A phenylalanine, set beside a leucine on a helix, is the most distinctive residue of this site on the target, a GntR domain protein. An 80-residue minibinder was varied against it. However plausible, the structures and binding effects described here were computed, not measured.

Target sequence: MNSLIDNIKAIQVESPVDKIIGQLKQLISSGQLKPGDRLPSERALSERFGLGRSYVREALLKLEFYGLLRTNPQSGTYVAGLSINVIENIISDIIKFNKDSFNSLVEARCHLEFAVVKLAAERRSEQDLAEIREAMEEYERKIESGASSAVEEDMIFHIKVAKATKSSVLESMILFIIPDLIKSIVENNVCGKDRGRRSIPEHRAIYEAIVNQDPVQAEKAMVEHLDEIWEISKAGFQKV

Starting binder: SAKKFDFTKVLLAGSPEEFFAQFLAHVLEHFEELIDNGATDEDFEEALREIVADSLTPSFTDKLLPKFMDMWRLYRRARQ

Predicted complex (target, then binder):
């Protein structure tokens, strides 16, 4: 009995509300309903769909909640003009990250990088390894030429590791965060003396863990690599 | 030319965070093509304006465009 029940899957029945939502989404995505267009009344939609008005009302409320429809109290329900404003609202909180947000950006980077390096070790191709190796060696050459730091070369190394995750979302998140961090690190002289030289063996440890497809060792190596900036962010952020 | 971002289709897929992540990924998809074609910073800016298309606002130009230009420049350097 229990083993049989474990093998029974839920019957997936699409609700009348979901069917209404699906048809309205299709009309919007096909261009038959355009931003600014006024929808028919609930009564007219109920007649057209052949479904009760309560289902139509619920569907319209859900679409309004998602920002696809907008109700003007005295003139009806309209297809919302989707705009960059949704993205602007999300990013405006991130863009307001300034001196006070440095610690939050470092924390976000560290946690993201730990997940990224594990996935890179699991998913990397041989081409990914070649690109990571090249970035690692370019960092080393920059430091060995006498430079005291190679912040951009360090960030390029991390971008190549993120590319090895085969996730454009993870790669884009790393790329989104890194320019603000580069600016902040340079402006605040955050890293200690000789940080650049200490990163050479740290990068190699990360690279070798990825070569070996060892996600546990890859994470340990990344934690050790980011430890200094991580500890700085904890100390500074606690003083906010 | 750059492919317009389908705000409606992506917004219906999930949360605002998922929507934001998919927009970033869509922009990233254009970086490789543009680099392969030898695009300049001005070419990327024009492509980004085309991706945003009818949703373009002065607020986008003032707040978001510089951020995407930073992403583009870093990615192009990393790709070289």
């Amino acid at each position: 009995m229990n083993s049989l029940i474990d093998n029974i899957k839920a019957i997936q029945v699409e609700s009348p509300v979901d069917k209404i939502i699906g048809q309205l989404k299709q009309l919007i995505s096909s261009g038959q309903l355009k931003p600014g267009d006024r929808l028919p009344s609930e009564r007219a939609l109920s007649e057209r769909f052949g479904l009760g008005r309560s289902y139509v009302r619920e569907a319209l409320l859900k679409l309004e909640f998602y920002g696809l429809l907008r109700t003007n109290p005295q003139s009806g329900t309209y297809v919302a003009g989707l705009s960059i404003n949704v993205i602007e609202n999300i990013i405006s909180d991130i863009i307001k990250f300034n001196k006070d947000s440095f610690n939050s950006l470092v924390e976000a980077r560290c946690h993201l990088e730990f997940a990224v390096v594990k996935l890179a070790a699991e998913r990397r191709s041989e081409q990914d390894l070649a690109e990571i190796r090249e970035a690692m060696e370019e960092y080393e050459r920059k430091i060995e030429s006498g430079a005291s730091s190679a912040v951009e070369e360090d960030m390029i190394f991390h971008i190549k590791v993120a590319k090895a995750t085969k996730s454009s979302v993870l790669e884009s998140m790393i790329l989104f965060i890194i320019p603000d961090l580069i600016k902040s690190i340079v402006e605040n002289n955050v890293c200690g003396k000789d940080r650049g030289r200490r990163s050479i063996p740290e990068h190699r440890a990360i690279y070798e863990a990825i070569v070996n497809q060892d996600p546990v060792q890859a994470e340990k190596a990344m934690v050790e690599h980011l430890d200094e900036i991580w500890e700085i962010s904890k100390a500074g952020f606690q003083k906010v | 030319s750059a492919k317009k971002f389908d705000f409606t289709k992506v917004l219906l897929a999930g949360s605002p965070e998922e929507f934001f992540a998919q927009f970033l990924a869509h922009v990233l998809e254009h970086f490789e093509e543009l680099i392969d074609n030898g695009a300049t910073d001005e070419d990327f800016e024009e492509a980004l304006r085309e991706i945003v298309a009818d949703s373009l606002t002065p607020s986008f130009t003032d707040k978001l465009l510089p951020k995407f230009m930073d992403m583009w420049r870093l990615y192009r350097r990393a790709r070289q």

## Variant 1: F19M

F19M was flagged for a predicted gain in affinity and became the current lead. The starting binder could not be placed reliably on the target, whereas this variant could. Met19, in binder helix 2, only grazed target Val86 and Ile87, so its contacts hardly explained the gain. A flexible side chain may have fitted where a rigid ring did not.

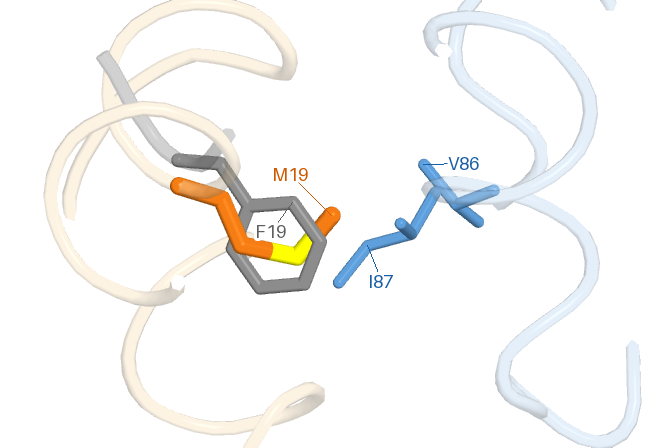
F19M near target Val86 and Ile87, with the old binder overlaid on the new pose (old side chain gray, new one orange, target residues blue). In every panel, a dashed line is a polar contact in that particular model; only those that persist from model to model count as bonds in the text.

## Variant 2: F7R, D70E and Y75M

Given F7R, D70E and Y75M, binding was expected to be greatly diminished. In the current lead, Phe7 in helix 1 lay against target Ile87. In binder helix 4, Tyr75 met target Leu175, and Asp70 paired with target Lys183 while sitting near the like-charged target Asp180. The variant had no dependable placement. Putting arginine against a nonpolar surface was a plausible cause, but no mutation was tested alone.

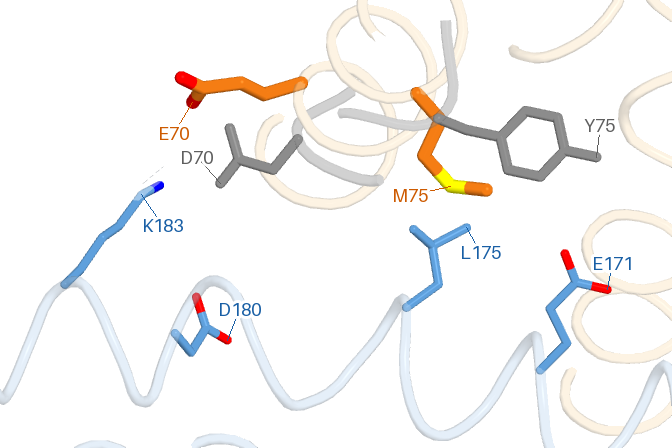
D70E and Y75M overlaid on the earlier pose, with target Glu171, Leu175, Asp180 and Lys183.

## Variant 3: M71Y

Under M71Y, predicted binding was worse. Met71, in binder helix 4, had nestled against target Leu175 and Phe176, and with tyrosine the binding arrangement became uncertain. This hydrophobic spot probably could not accommodate a stiffer, bulkier side chain with a polar tip.

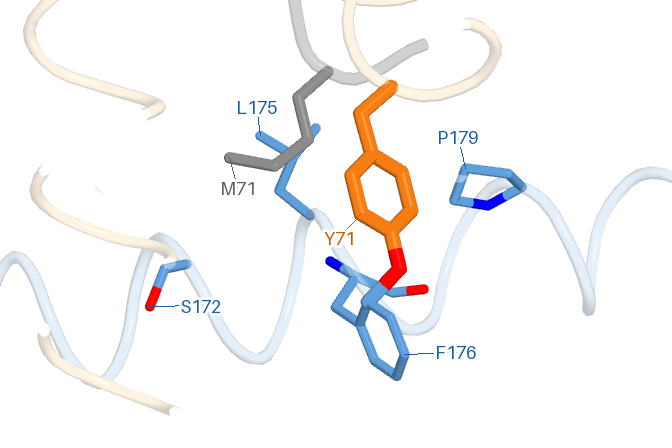
M71Y with target Ser172, Leu175, Phe176 and Pro179.

## Variant 4: F31G

Consider F31G, which hurt modelled binding severely. Phe31, in binder helix 2, had rested on target Leu175, and without it no convincing complex emerged. Glycine removes the packing surface and also tends to loosen helices, so either effect could have contributed.

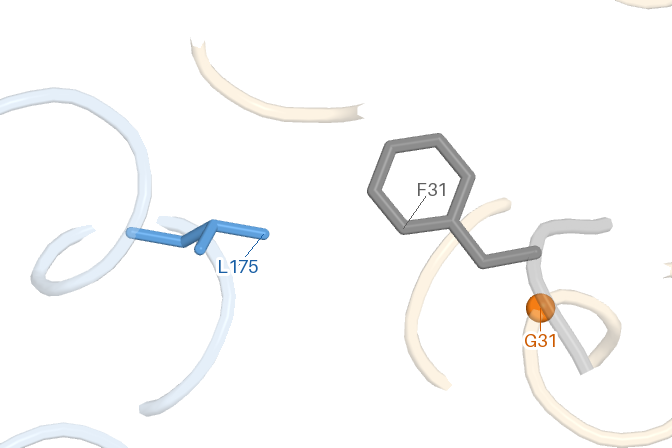
F31G overlaid on the earlier pose, with target Leu175.

## Variant 5: F7Y, P16F and L24V

The variant with F7Y, P16F and L24V was predicted to bind less tightly than the current lead. Binder Phe7 had contacted target Ile87, while in helix 2, Pro16 had met target Tyr66 and Ile90, and Leu24 target Phe176. The variant's position was unresolved. An added hydroxyl, extra bulk or a shorter reach might each have disturbed this nonpolar packing.

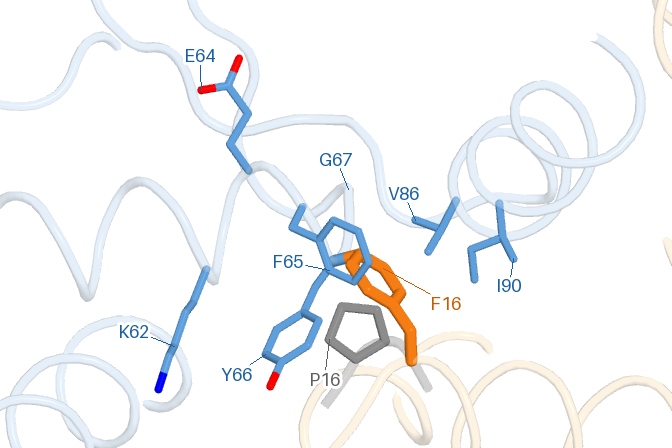
P16F with target Lys62, Glu64, Phe65, Tyr66, Gly67, Val86 and Ile90.

## Variant 6: R77N

R77N registered as roughly neutral for predicted affinity and was not kept. Arg77, in binder helix 4, had formed salt bridges with target Glu152 and Glu153 and leaned on target Ile156. Asparagine held only Glu152, through packing and a hydrogen bond. Although contacts also shifted elsewhere, the salt bridges appeared dispensable, perhaps because water competes well for surface charges.

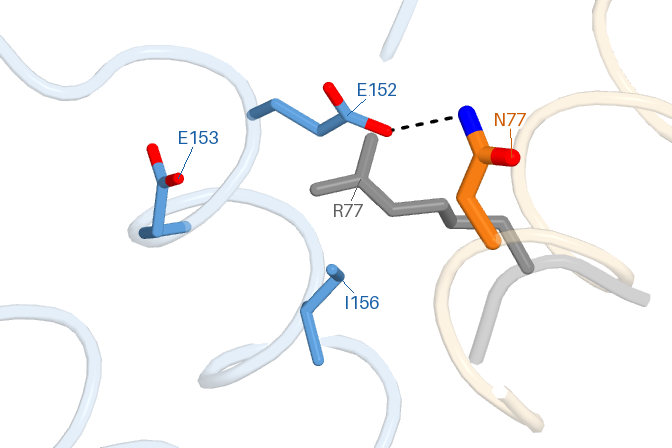
R77N with target Glu152, Glu153 and Ile156.

## Variant 7: E17I

Given E17I, expected binding was essentially unaltered, and the current lead stayed. Glu17, in binder helix 2, had only brushed target Ile90, whereas isoleucine packed against it. Binder Phe20 meanwhile traded target Ile94 for Ile87. The new hydrophobic contact may have rearranged the packing without improving it overall.

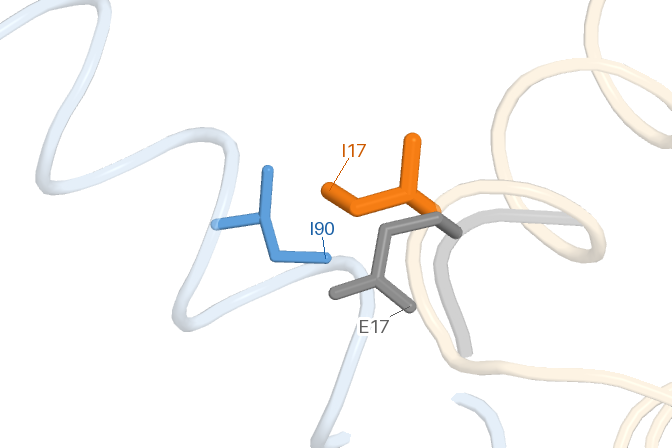
E17I with target Ile90.

## Variant 8: F60P

Under F60P, computed binding was worse. Phe60, in binder helix 4, had touched target Ile84 and made a backbone hydrogen bond to target Glu88. The variant could not be docked with confidence. Proline lacks both the aromatic ring and a backbone NH, so it plausibly compromised both interactions.

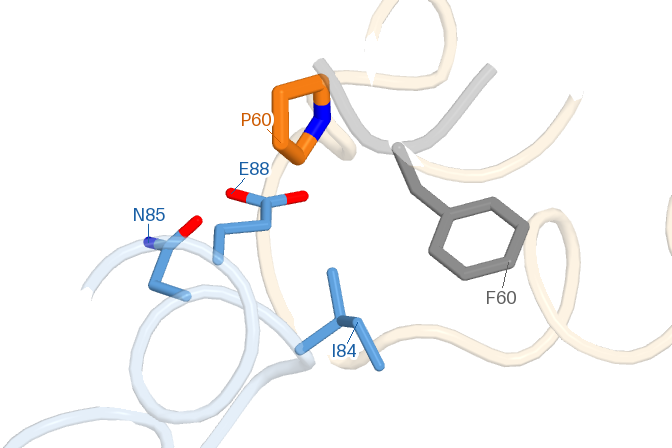
F60P overlaid on the earlier pose, with target Ile84, Asn85 and Glu88.

## Variant 9: S55A

Now take S55A, which scarcely changed predicted binding and was not carried forward. Ser55, in a binder loop, had lain against target Ile84, and alanine met target Ile87 instead. Binder Thr57 and Phe60 gained contact with target Glu88, while other packing was lost, including binder Phe20 against target Ile90. These exchanges apparently balanced out.

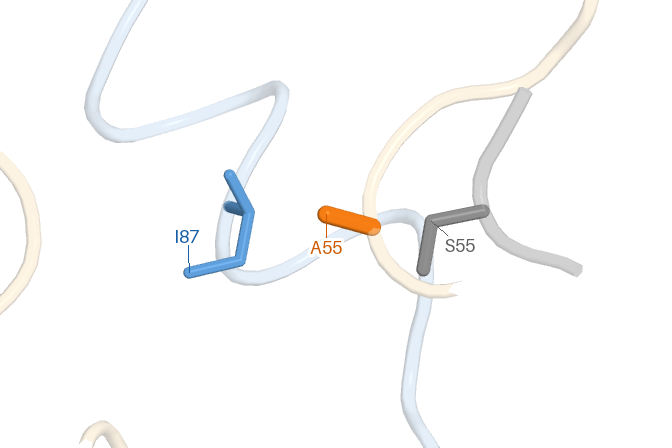
S55A with target Ile87, the old binder overlaid on the new pose.

## Variant 10: E32K, L74F and R79M

The variant with E32K, L74F and R79M was predicted to bind far more tightly than the current lead, and replaced it. In binder helix 2, Glu32 had skimmed target Lys163, whereas Lys32 formed a salt bridge with target Glu171. In helix 4, Phe74 kept leucine's contacts with target Met155, Ile159 and Leu175 and added Glu152, Ile156, Ile178 and Ile182. Binder Met79 settled against target Lys160 and Lys163, which arginine had hardly reached.

The larger ring probably filled a hydrophobic hollow, and methionine could lie along the lysines without charge repulsion. Because all three mutations came together, none could be given the credit.

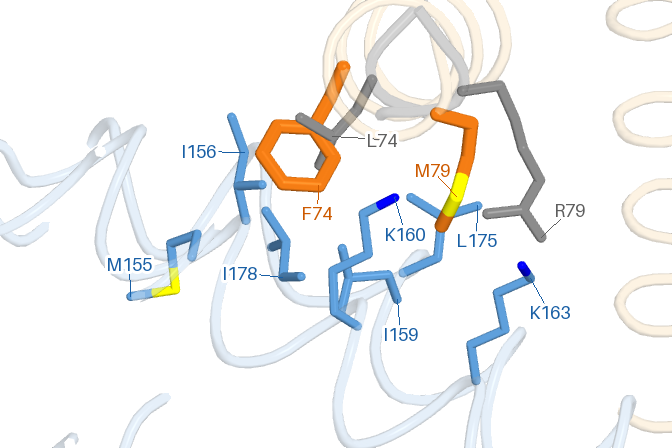
L74F and R79M with target Met155, Ile156, Ile159, Lys160, Lys163, Leu175 and Ile178.

## Variant 11: V10A

V10A was flagged for a predicted affinity gain and joined the current lead. Neither valine nor alanine at this position in binder helix 1 made lasting contact with the target, and binder Phe74 lost its contact with target Glu152. The contacts did not explain the gain, though alanine's greater helix propensity may have helped.

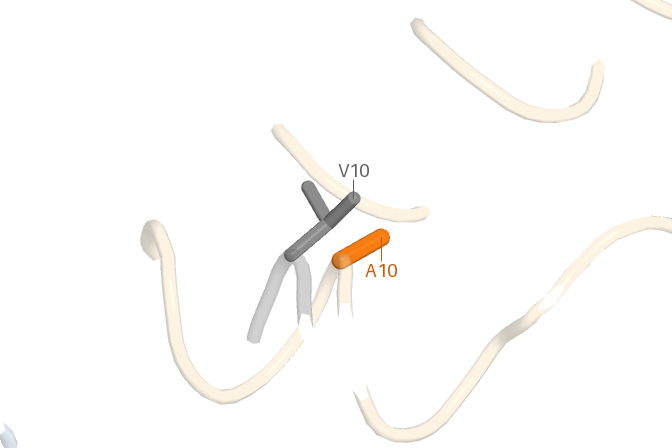
V10A, with no target residue close enough to draw.

## Variant 12: G14Y

Given G14Y, binding was expected to stay about the same, and glycine was retained. This binder loop position hydrogen-bonded to target Lys25 before and after. The bond came from the backbone, which probably explained why adding a ring mattered so little.

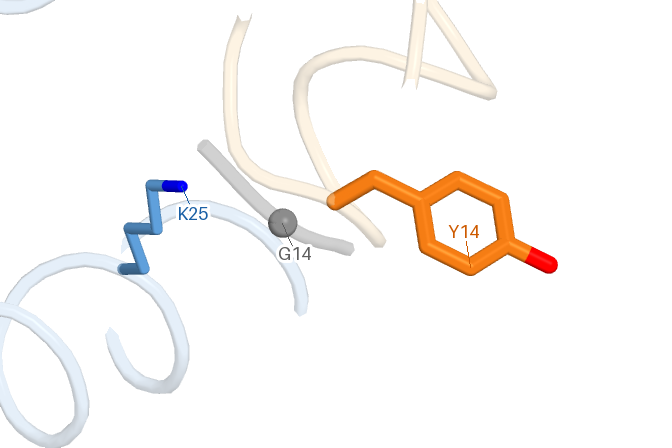
G14Y with target Lys25.

## Variant 13: L28Y

Under L28Y, modelled binding was worse. Leu28, in binder helix 2, had sat against target Ser168, Glu171 and Ser172. Tyrosine kept these, reached target Leu175 and hydrogen-bonded to Glu171. However, binder Lys32 lost its salt bridge to that glutamate, binder Lys67 its hydrogen bond to the backbone of target Phe176, and binder Phe74 its contact with target Ile159. The ring seemed to cost its neighbours more than it gained.

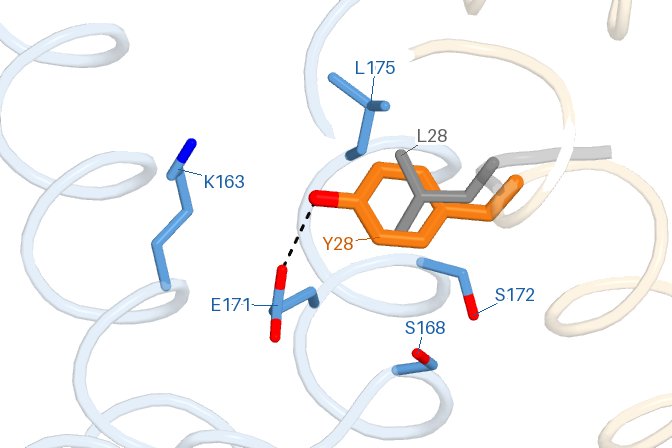
L28Y with target Lys163, Ser168, Glu171, Ser172 and Leu175.

## Variant 14: P16E, E29Y and M79Q

Consider P16E, E29Y and M79Q, which together hurt predicted binding badly. In binder helix 2, position 16 exchanged target Tyr66 for Val86, and position 29 lost its hydrogen bond to target Ser168. In helix 4, Gln79 made only glancing contact with target Lys160 and Lys163, where methionine had packed.

The whole binder shifted, separating its Phe7 from target Ile91, its Leu11 from Ile90 and its Gly14 from Lys25, despite new contacts nearby. Polar replacements at packing positions may have contributed, but the effects could not be separated.

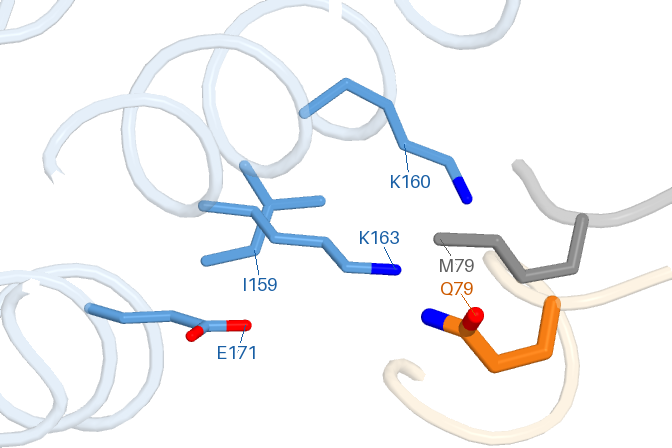
M79Q with target Ile159, Lys160, Lys163 and Glu171.

## Variant 15: G14L

The G14L variant was predicted to bind about as well as the current lead and was not adopted. Like tyrosine, leucine preserved the binder loop's backbone hydrogen bond to target Lys25, again suggesting that the side chain mattered little here.

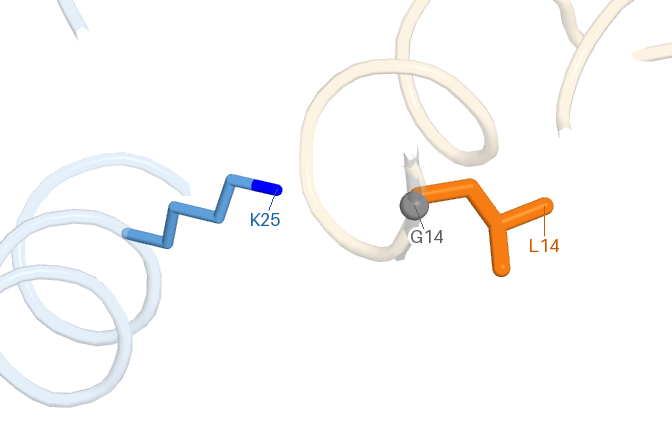
G14L with target Lys25.

## The final design

The best design overall was variant 11, carrying V10A, F19M, E32K, L74F and R79M. Its predicted binding was far better than the starting binder's, and its interface was modelled with confidence.

Final binder: SAKKFDFTKALLAGSPEEMFAQFLAHVLEHFKELIDNGATDEDFEEALREIVADSLTPSFTDKLLPKFMDMWRFYRRAMQ

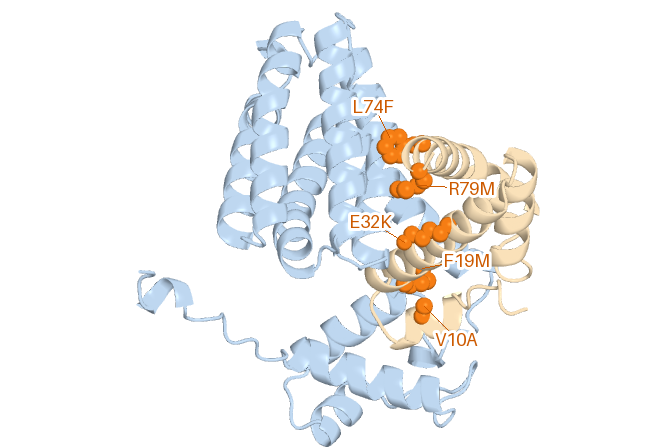
The final complex, with the target pale blue, the binder pale orange and side chains that differ from the start as orange spheres.

The predictions favored hydrophobic coverage of two target regions. Around target Leu175 and Phe176, the binder used aromatic Phe31 and Tyr75 with aliphatic Leu24 and flexible Met71, while Phe74 extended toward target Ile156 and Ile159. Along target Ile87 to Ile94, it used Phe7, Met19, Phe20 and Phe60. Single mutations supported methionine at binder positions 19 and 71, leucine at 28, phenylalanine at 31 and 60, and alanine at 10, away from the interface. A positive charge at 32, a ring at 74 and an uncharged chain at 79 were favored as a set.

Binder positions 14, 17, 55 and 77 tolerated the replacements tried. The predictions disfavored tyrosine at 28 or 71, glycine or proline in place of the helical phenylalanines tested, and new contacts made at the expense of well-placed neighbours.